# Tuning a minibinder against YneP

The target is the putative acyl-CoA thioesterase YneP from Bacillota.

Target sequence: MHVSKKEIEVRYAETDQMGIVYHANYLVWMEVGRTALIKDLGFLYSDMEKKGVLSPVVDINISYKKPLHYGETAVVHTWIEDYNGFKTVYGYHIYNPAGELSIKATSSHICVDKESFKPIQFRKAFPDWHTAYEKAKK

Starting binder: GSLPATLNAIMHFAAQNGFTVKMKGATPAELDKGILAELRSKPKEFHDKILAGIEEEMKKVGPDNPRLRAAYEKVLEIRNQ

Every structure and binding effect described here is computed, not measured.

## Round 1: A5F/A26I

True or false: with A5F/A26I, the binder no longer binds as well as the starting design.

Prediction: True, it binds far less well. The binder's F5 loses alanine's light touch on target Y22. I26 keeps target V57 and reaches I60, but the binder's G25 loses its backbone hydrogen bond to target V58. The added bulk may disturb that pairing.

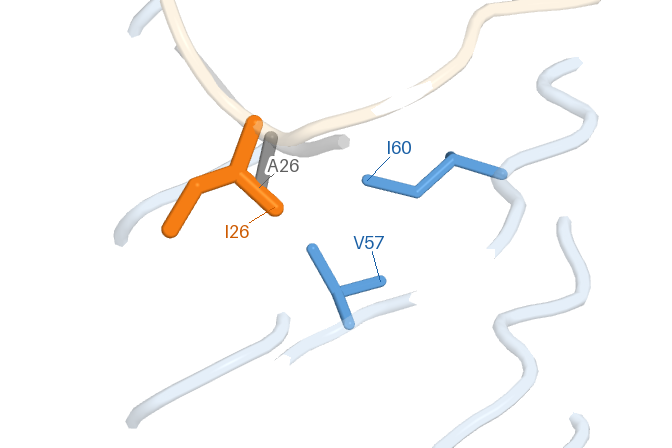
A26I beside target V57 and I60, with the old side chain gray, the new one orange and target residues blue. Here and below, any dashes link polar atoms that lie close in one sampled model; the text counts only contacts that most of the models share.

## Round 2: M11Y/K22M

Is binding worse or better with M11Y/K22M?

Prediction: Far worse. Beforehand, the binder's M11 rests against target Y64, and its K22 against target N61. The variant cannot be placed reliably on YneP, so contacts offer no explanation.

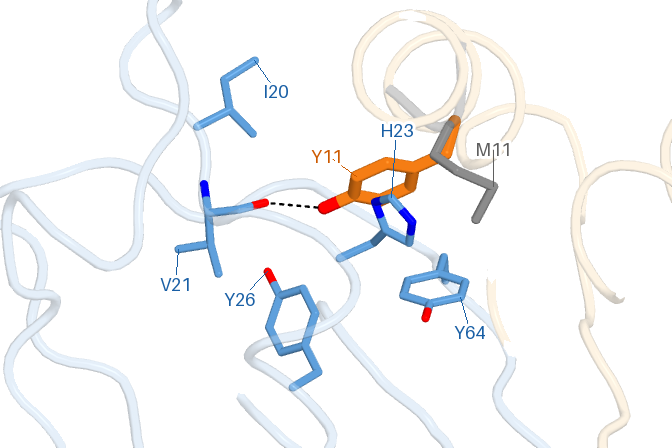
M11Y with target I20, V21, H23, Y26 and Y64.

## Round 3: A5S/A26K

Before A5S/A26K goes on an order sheet, does it hurt binding?

Prediction: No, it helps greatly, and this becomes the current lead. S5 still only grazes target Y22. In the binder's loop, K26 keeps target V57 and adds D59, whose negative charge plausibly suits lysine.

The strand pairing also slides by two residues: the backbone of target Y64 now bonds to binder V21 instead of F19, and binder T20 gains a hydrogen bond to target K65. Neither change can be credited alone.

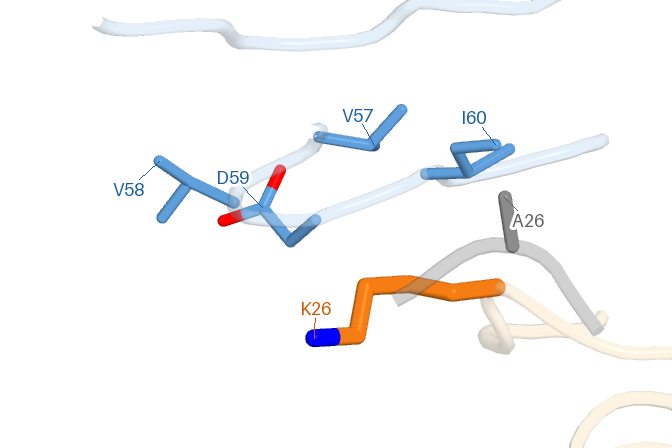
A26K with target V57, V58, D59 and I60.

## Round 4: K24R/P28L

Would K24R/P28L make the current lead a worse binder or a better one?

Prediction: Much worse. On the binder's strand, R24 gives up lysine's packing against target N61 and merely brushes V58 and D59. In the second helix, L28 retains little of proline's contact with target A24. The binder shifts position, suggesting a poorer fit.

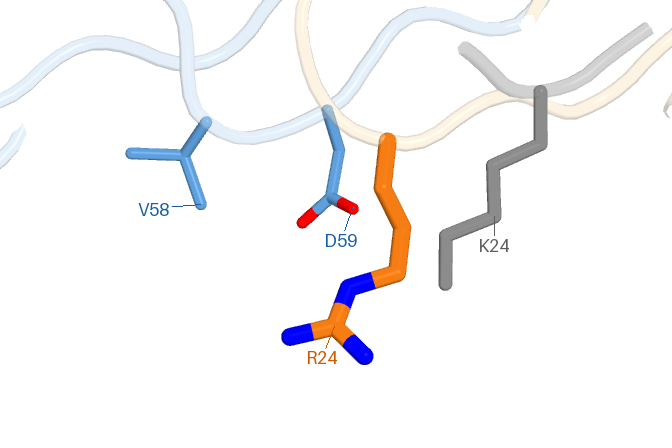
K24R near target V58 and D59, with the old binder overlaid on the new pose.

## Round 5: L7N/V21A

True or false: L7N/V21A makes this a weaker binder.

Prediction: True, much weaker. Binder position 7 skims target H23 either way, while A21 loses valine's backbone hydrogen bond to target Y64. Alanine has the same backbone groups, so the missing hydrophobic bulk may have helped position the strand.

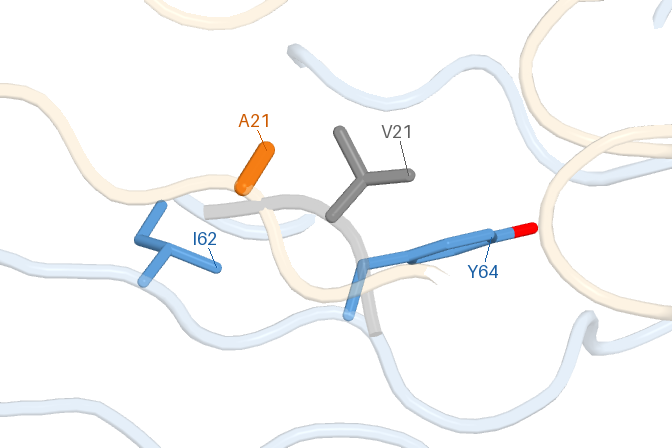
V21A with target I62 and Y64.

## Round 6: M11D/V21L

True or false: with M11D/V21L, binding falls short of the current lead's.

Prediction: True, by a wide margin. L21 preserves the backbone bond to target Y64. D11 gains a hydrogen bond to target H23, but the binder's N8 and D32 each lose one to that residue. A charge may be unwelcome where methionine packed.

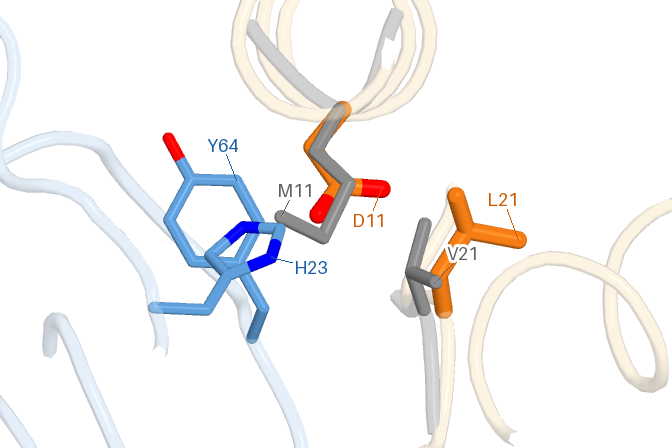
M11D/V21L with target H23 and Y64.

## Round 7: V21L/D32L

Does binding get worse or better with V21L/D32L?

Prediction: Far worse. L21 again pairs with target Y64. In the second helix, L32 lies against target H23 but cannot replace aspartate's hydrogen bond, and binder N8 loses its bond to that histidine's backbone. Either change could be responsible.

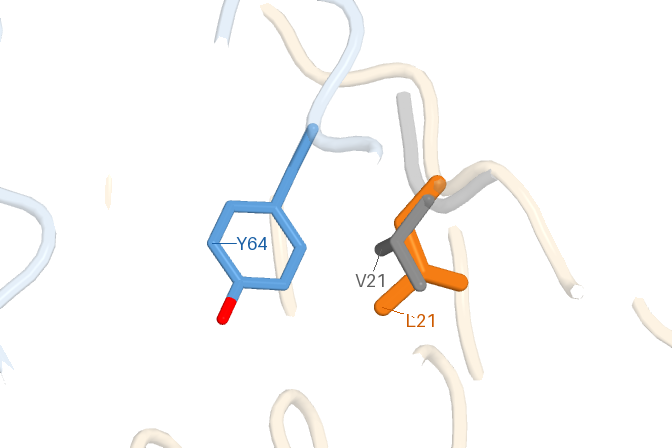
V21L beside target Y64.

## Round 8: S5A/P28T

Would ordering S5A/P28T mean giving up some binding?

Prediction: Yes, binding suffers. A5 settles against target Y22, and T28 keeps proline's contact with target A24. Binder K26 trades target D59 for I60 and a bond to the V57 backbone. Losing that acidic partner, or proline's rigidity, might matter.

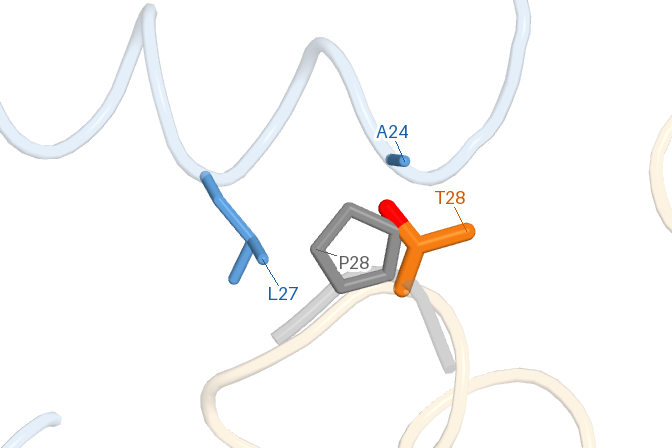
P28T with target A24 and L27.

## Round 9: N8Q

Hypothetically, would N8Q make binding worse or better?

Prediction: Much worse. From the first helix, N8 hydrogen-bonds to target D16 and H23 and to the backbone of target V21 and H23. Glutamine keeps these partners, yet target Y64 switches from binder V21 back to F19. The extra methylene may nudge the binder out of alignment.

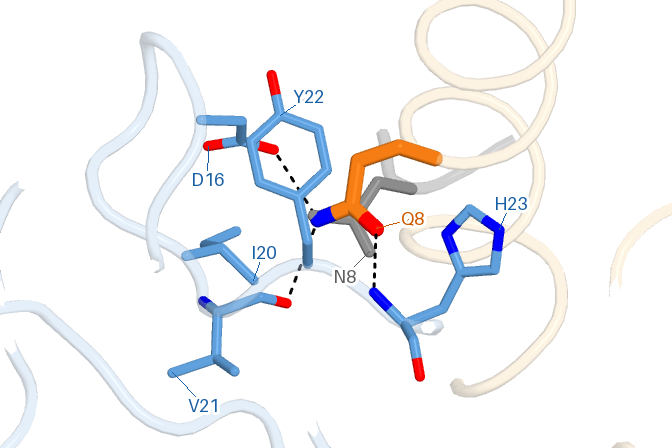
N8Q among target D16, I20, V21, Y22 and H23.

## Round 10: L31E

True or false: L31E weakens the binder's hold on YneP.

Prediction: True, severely. L31, in the second helix, nestles against the target's hydrophobic L27 and I62. Glutamate loses I62 while hydrogen-bonding to target Y64 and the A24 backbone. Those bonds probably cannot repay the cost of putting a charge in a greasy patch.

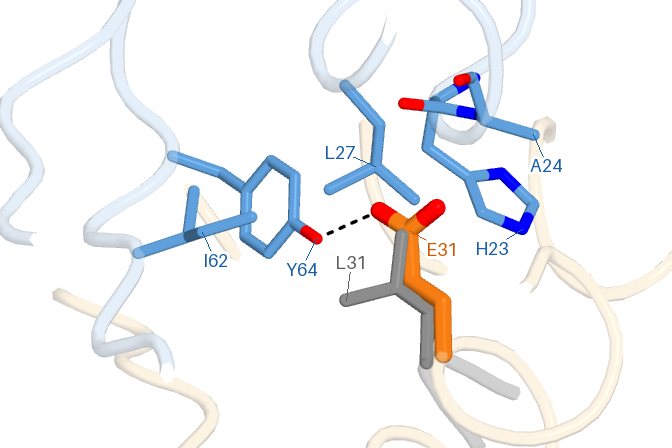
L31E with target H23, A24, L27, I62 and Y64.

## Round 11: N8G

True or false: with N8G, the design no longer binds as well as the current lead.

Prediction: True, it binds far less well. Without a side chain, G8 loses asparagine's whole hydrogen-bond network and only skims target D16, I20 and H23. That network appears to be an anchor.

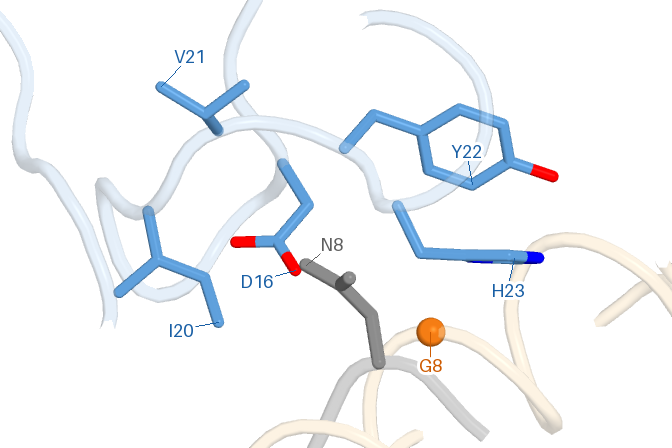
N8G among target D16, I20, V21, Y22 and H23.

## Round 12: N8S/L31F

Is binding to YneP worse or better with N8S/L31F?

Prediction: Far worse. No dependable bound arrangement emerges, so the new contacts are unknown. Serine may be too short to bridge target D16 and H23, or phenylalanine too bulky beside target L27 and I62.

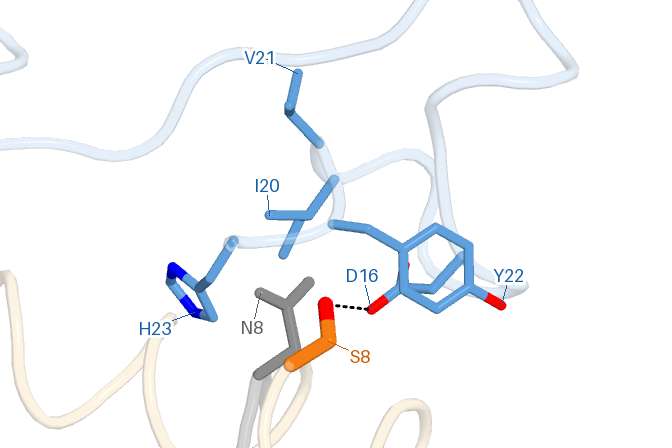
N8S with target D16, I20, V21, Y22 and H23.

## Round 13: M23L

Before anyone orders M23L, does it harm binding?

Prediction: Yes, badly. The binder's M23 touches target H23, I62 and Y64 while pairing with the I62 backbone. Leucine instead packs and pairs with target I60, returning to the starting strand alignment. Methionine's longer, unbranched chain probably reaches where leucine cannot.

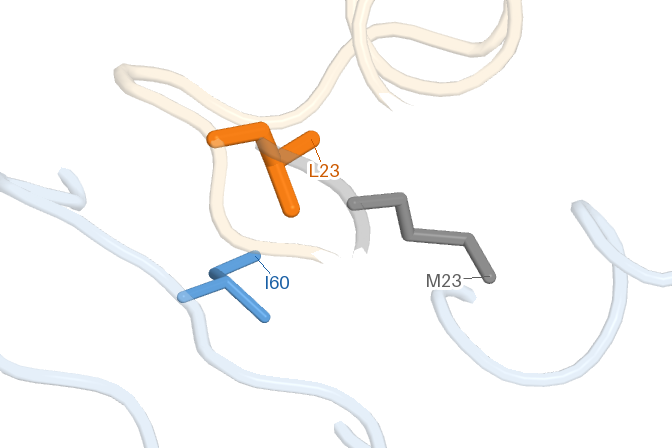
M23L beside target I60, with the old binder overlaid on the new pose.

## Round 14: V21Y

Would V21Y leave this design worse at binding or better?

Prediction: Much worse. The backbone bond to target Y64 survives, but binder M23 loses its packing there, T20 its bond to target K65, and K26 its contact with target D59. The large ring may unsettle the surrounding strand.

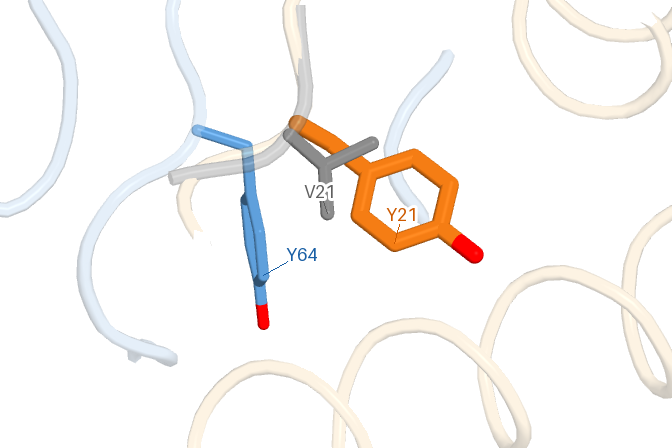
V21Y beside target Y64.

## Round 15: T20D

True or false: T20D produces a weaker binder.

Prediction: True, it is weaker. Just before the binder's strand, T20 touches target S63 and hydrogen-bonds to target K65. Aspartate forms a salt bridge with K65 but drops S63, suggesting that threonine's fit outweighs a matching charge.

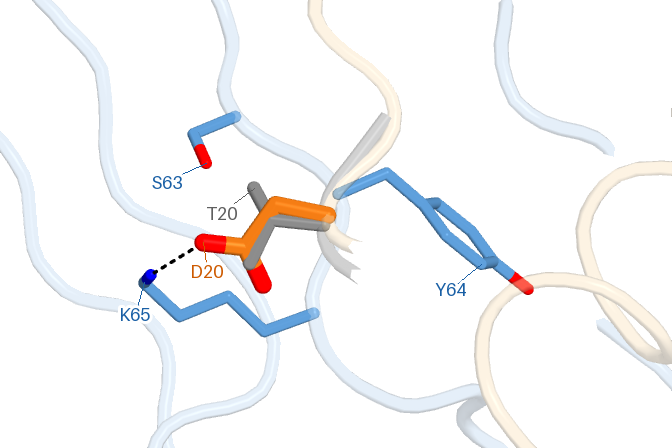
T20D with target S63, Y64 and K65.

## Round 16: M11L

True or false: with M11L, the binder holds YneP less well than the current lead does.

Prediction: False; it binds better and becomes the current lead. L11, in the first helix, sits against target H23 and Y64 just as methionine did, while binder M23 loses touch with H23. The contacts do not explain the gain, though less flexible leucine may cost less to fix in place.

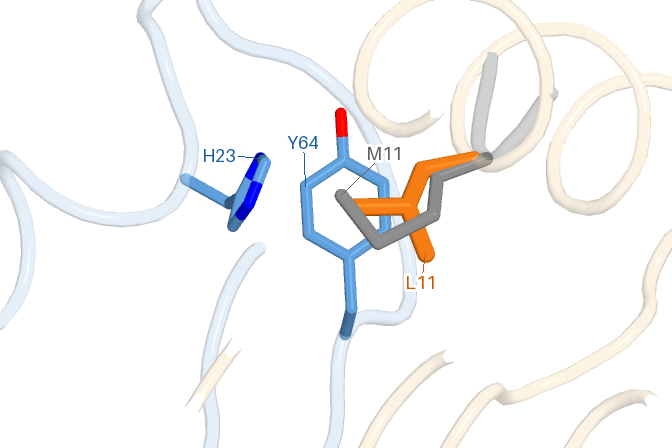
M11L with target H23 and Y64.

## Round 17: F19I/I35T

Is binding worse or better with F19I/I35T?

Prediction: Worse. Binder loop position 19 has only glancing target contacts before and after. In the second helix, the smaller, polar T35 loses isoleucine's packing against target H23. That is a plausible cause, though F19I may contribute.

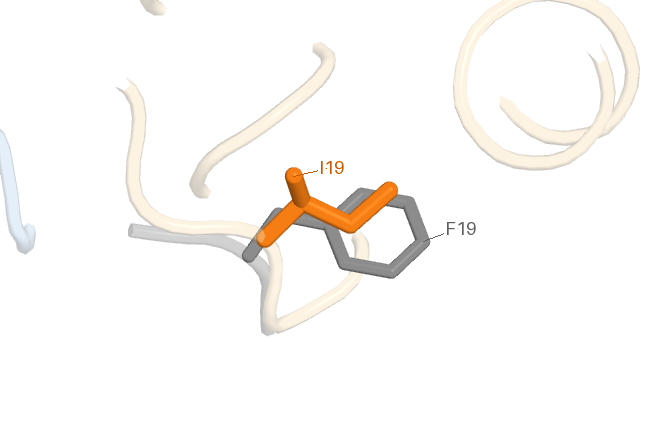
F19I, with no target residue close enough to draw.

## Round 18: K22E/K74L

If K22E/K74L goes on the order sheet, does binding suffer?

Prediction: No, it is essentially neutral, and the current lead stays. On the strand, E22 turns lysine's faint contact with target S63 into a hydrogen bond, without evident benefit. Position 74, in the binder's fourth helix, makes no lasting target contact either way.

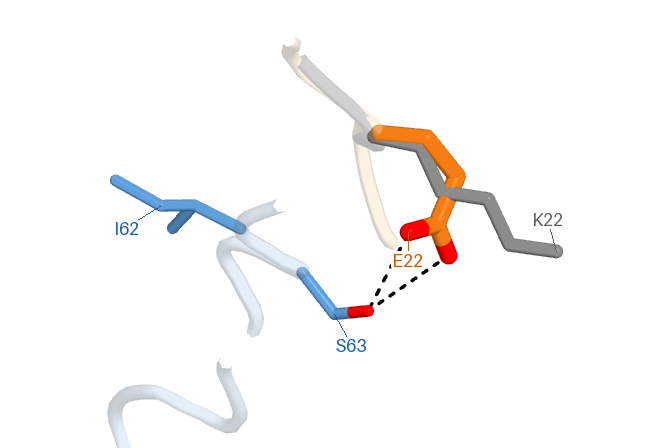
K22E with target I62 and S63.

## What YneP wants from a binder

The best design carries A5S/M11L/A26K and is predicted to bind far better than the start.

Final binder: GSLPSTLNAILHFAAQNGFTVKMKGKTPAELDKGILAELRSKPKEFHDKILAGIEEEMKKVGPDNPRLRAAYEKVLEIRNQ

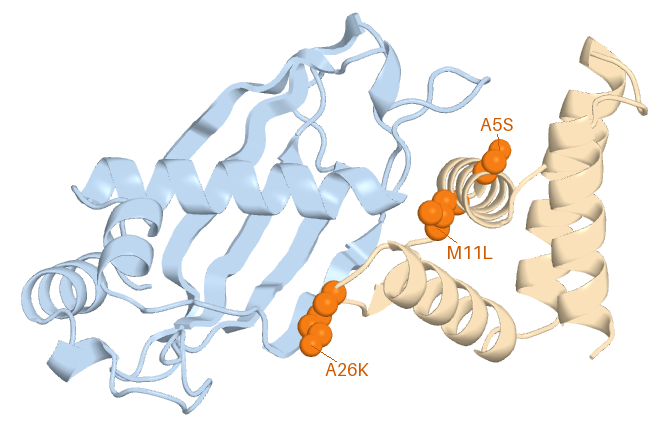
The final complex, with the target pale blue, the binder pale orange and side chains that differ from the start as orange spheres.

The predictions favor backbone pairing of binder V21, M23 and G25 with target Y64, I62 and I60, respectively. Along this stretch of the binder, they prefer threonine at 20, compact valine at 21 and flexible methionine at 23. Lysine at 26 appears to suit target D59, although its benefit is seen only together with A5S.

Around target H23, they favor precisely sized polar side chains: asparagine at binder position 8, where both longer and shorter replacements fare poorly, and probably aspartate at 32. The binder's L11, P28, L31 and I35 supply the surrounding hydrophobic packing.

They argue against charge at binder position 31 and probably 11, a bulky ring at 21, and changes that pull the strand back to its starting alignment. An added hydrogen bond or salt bridge is not enough to improve predicted binding here, especially when it displaces existing packing.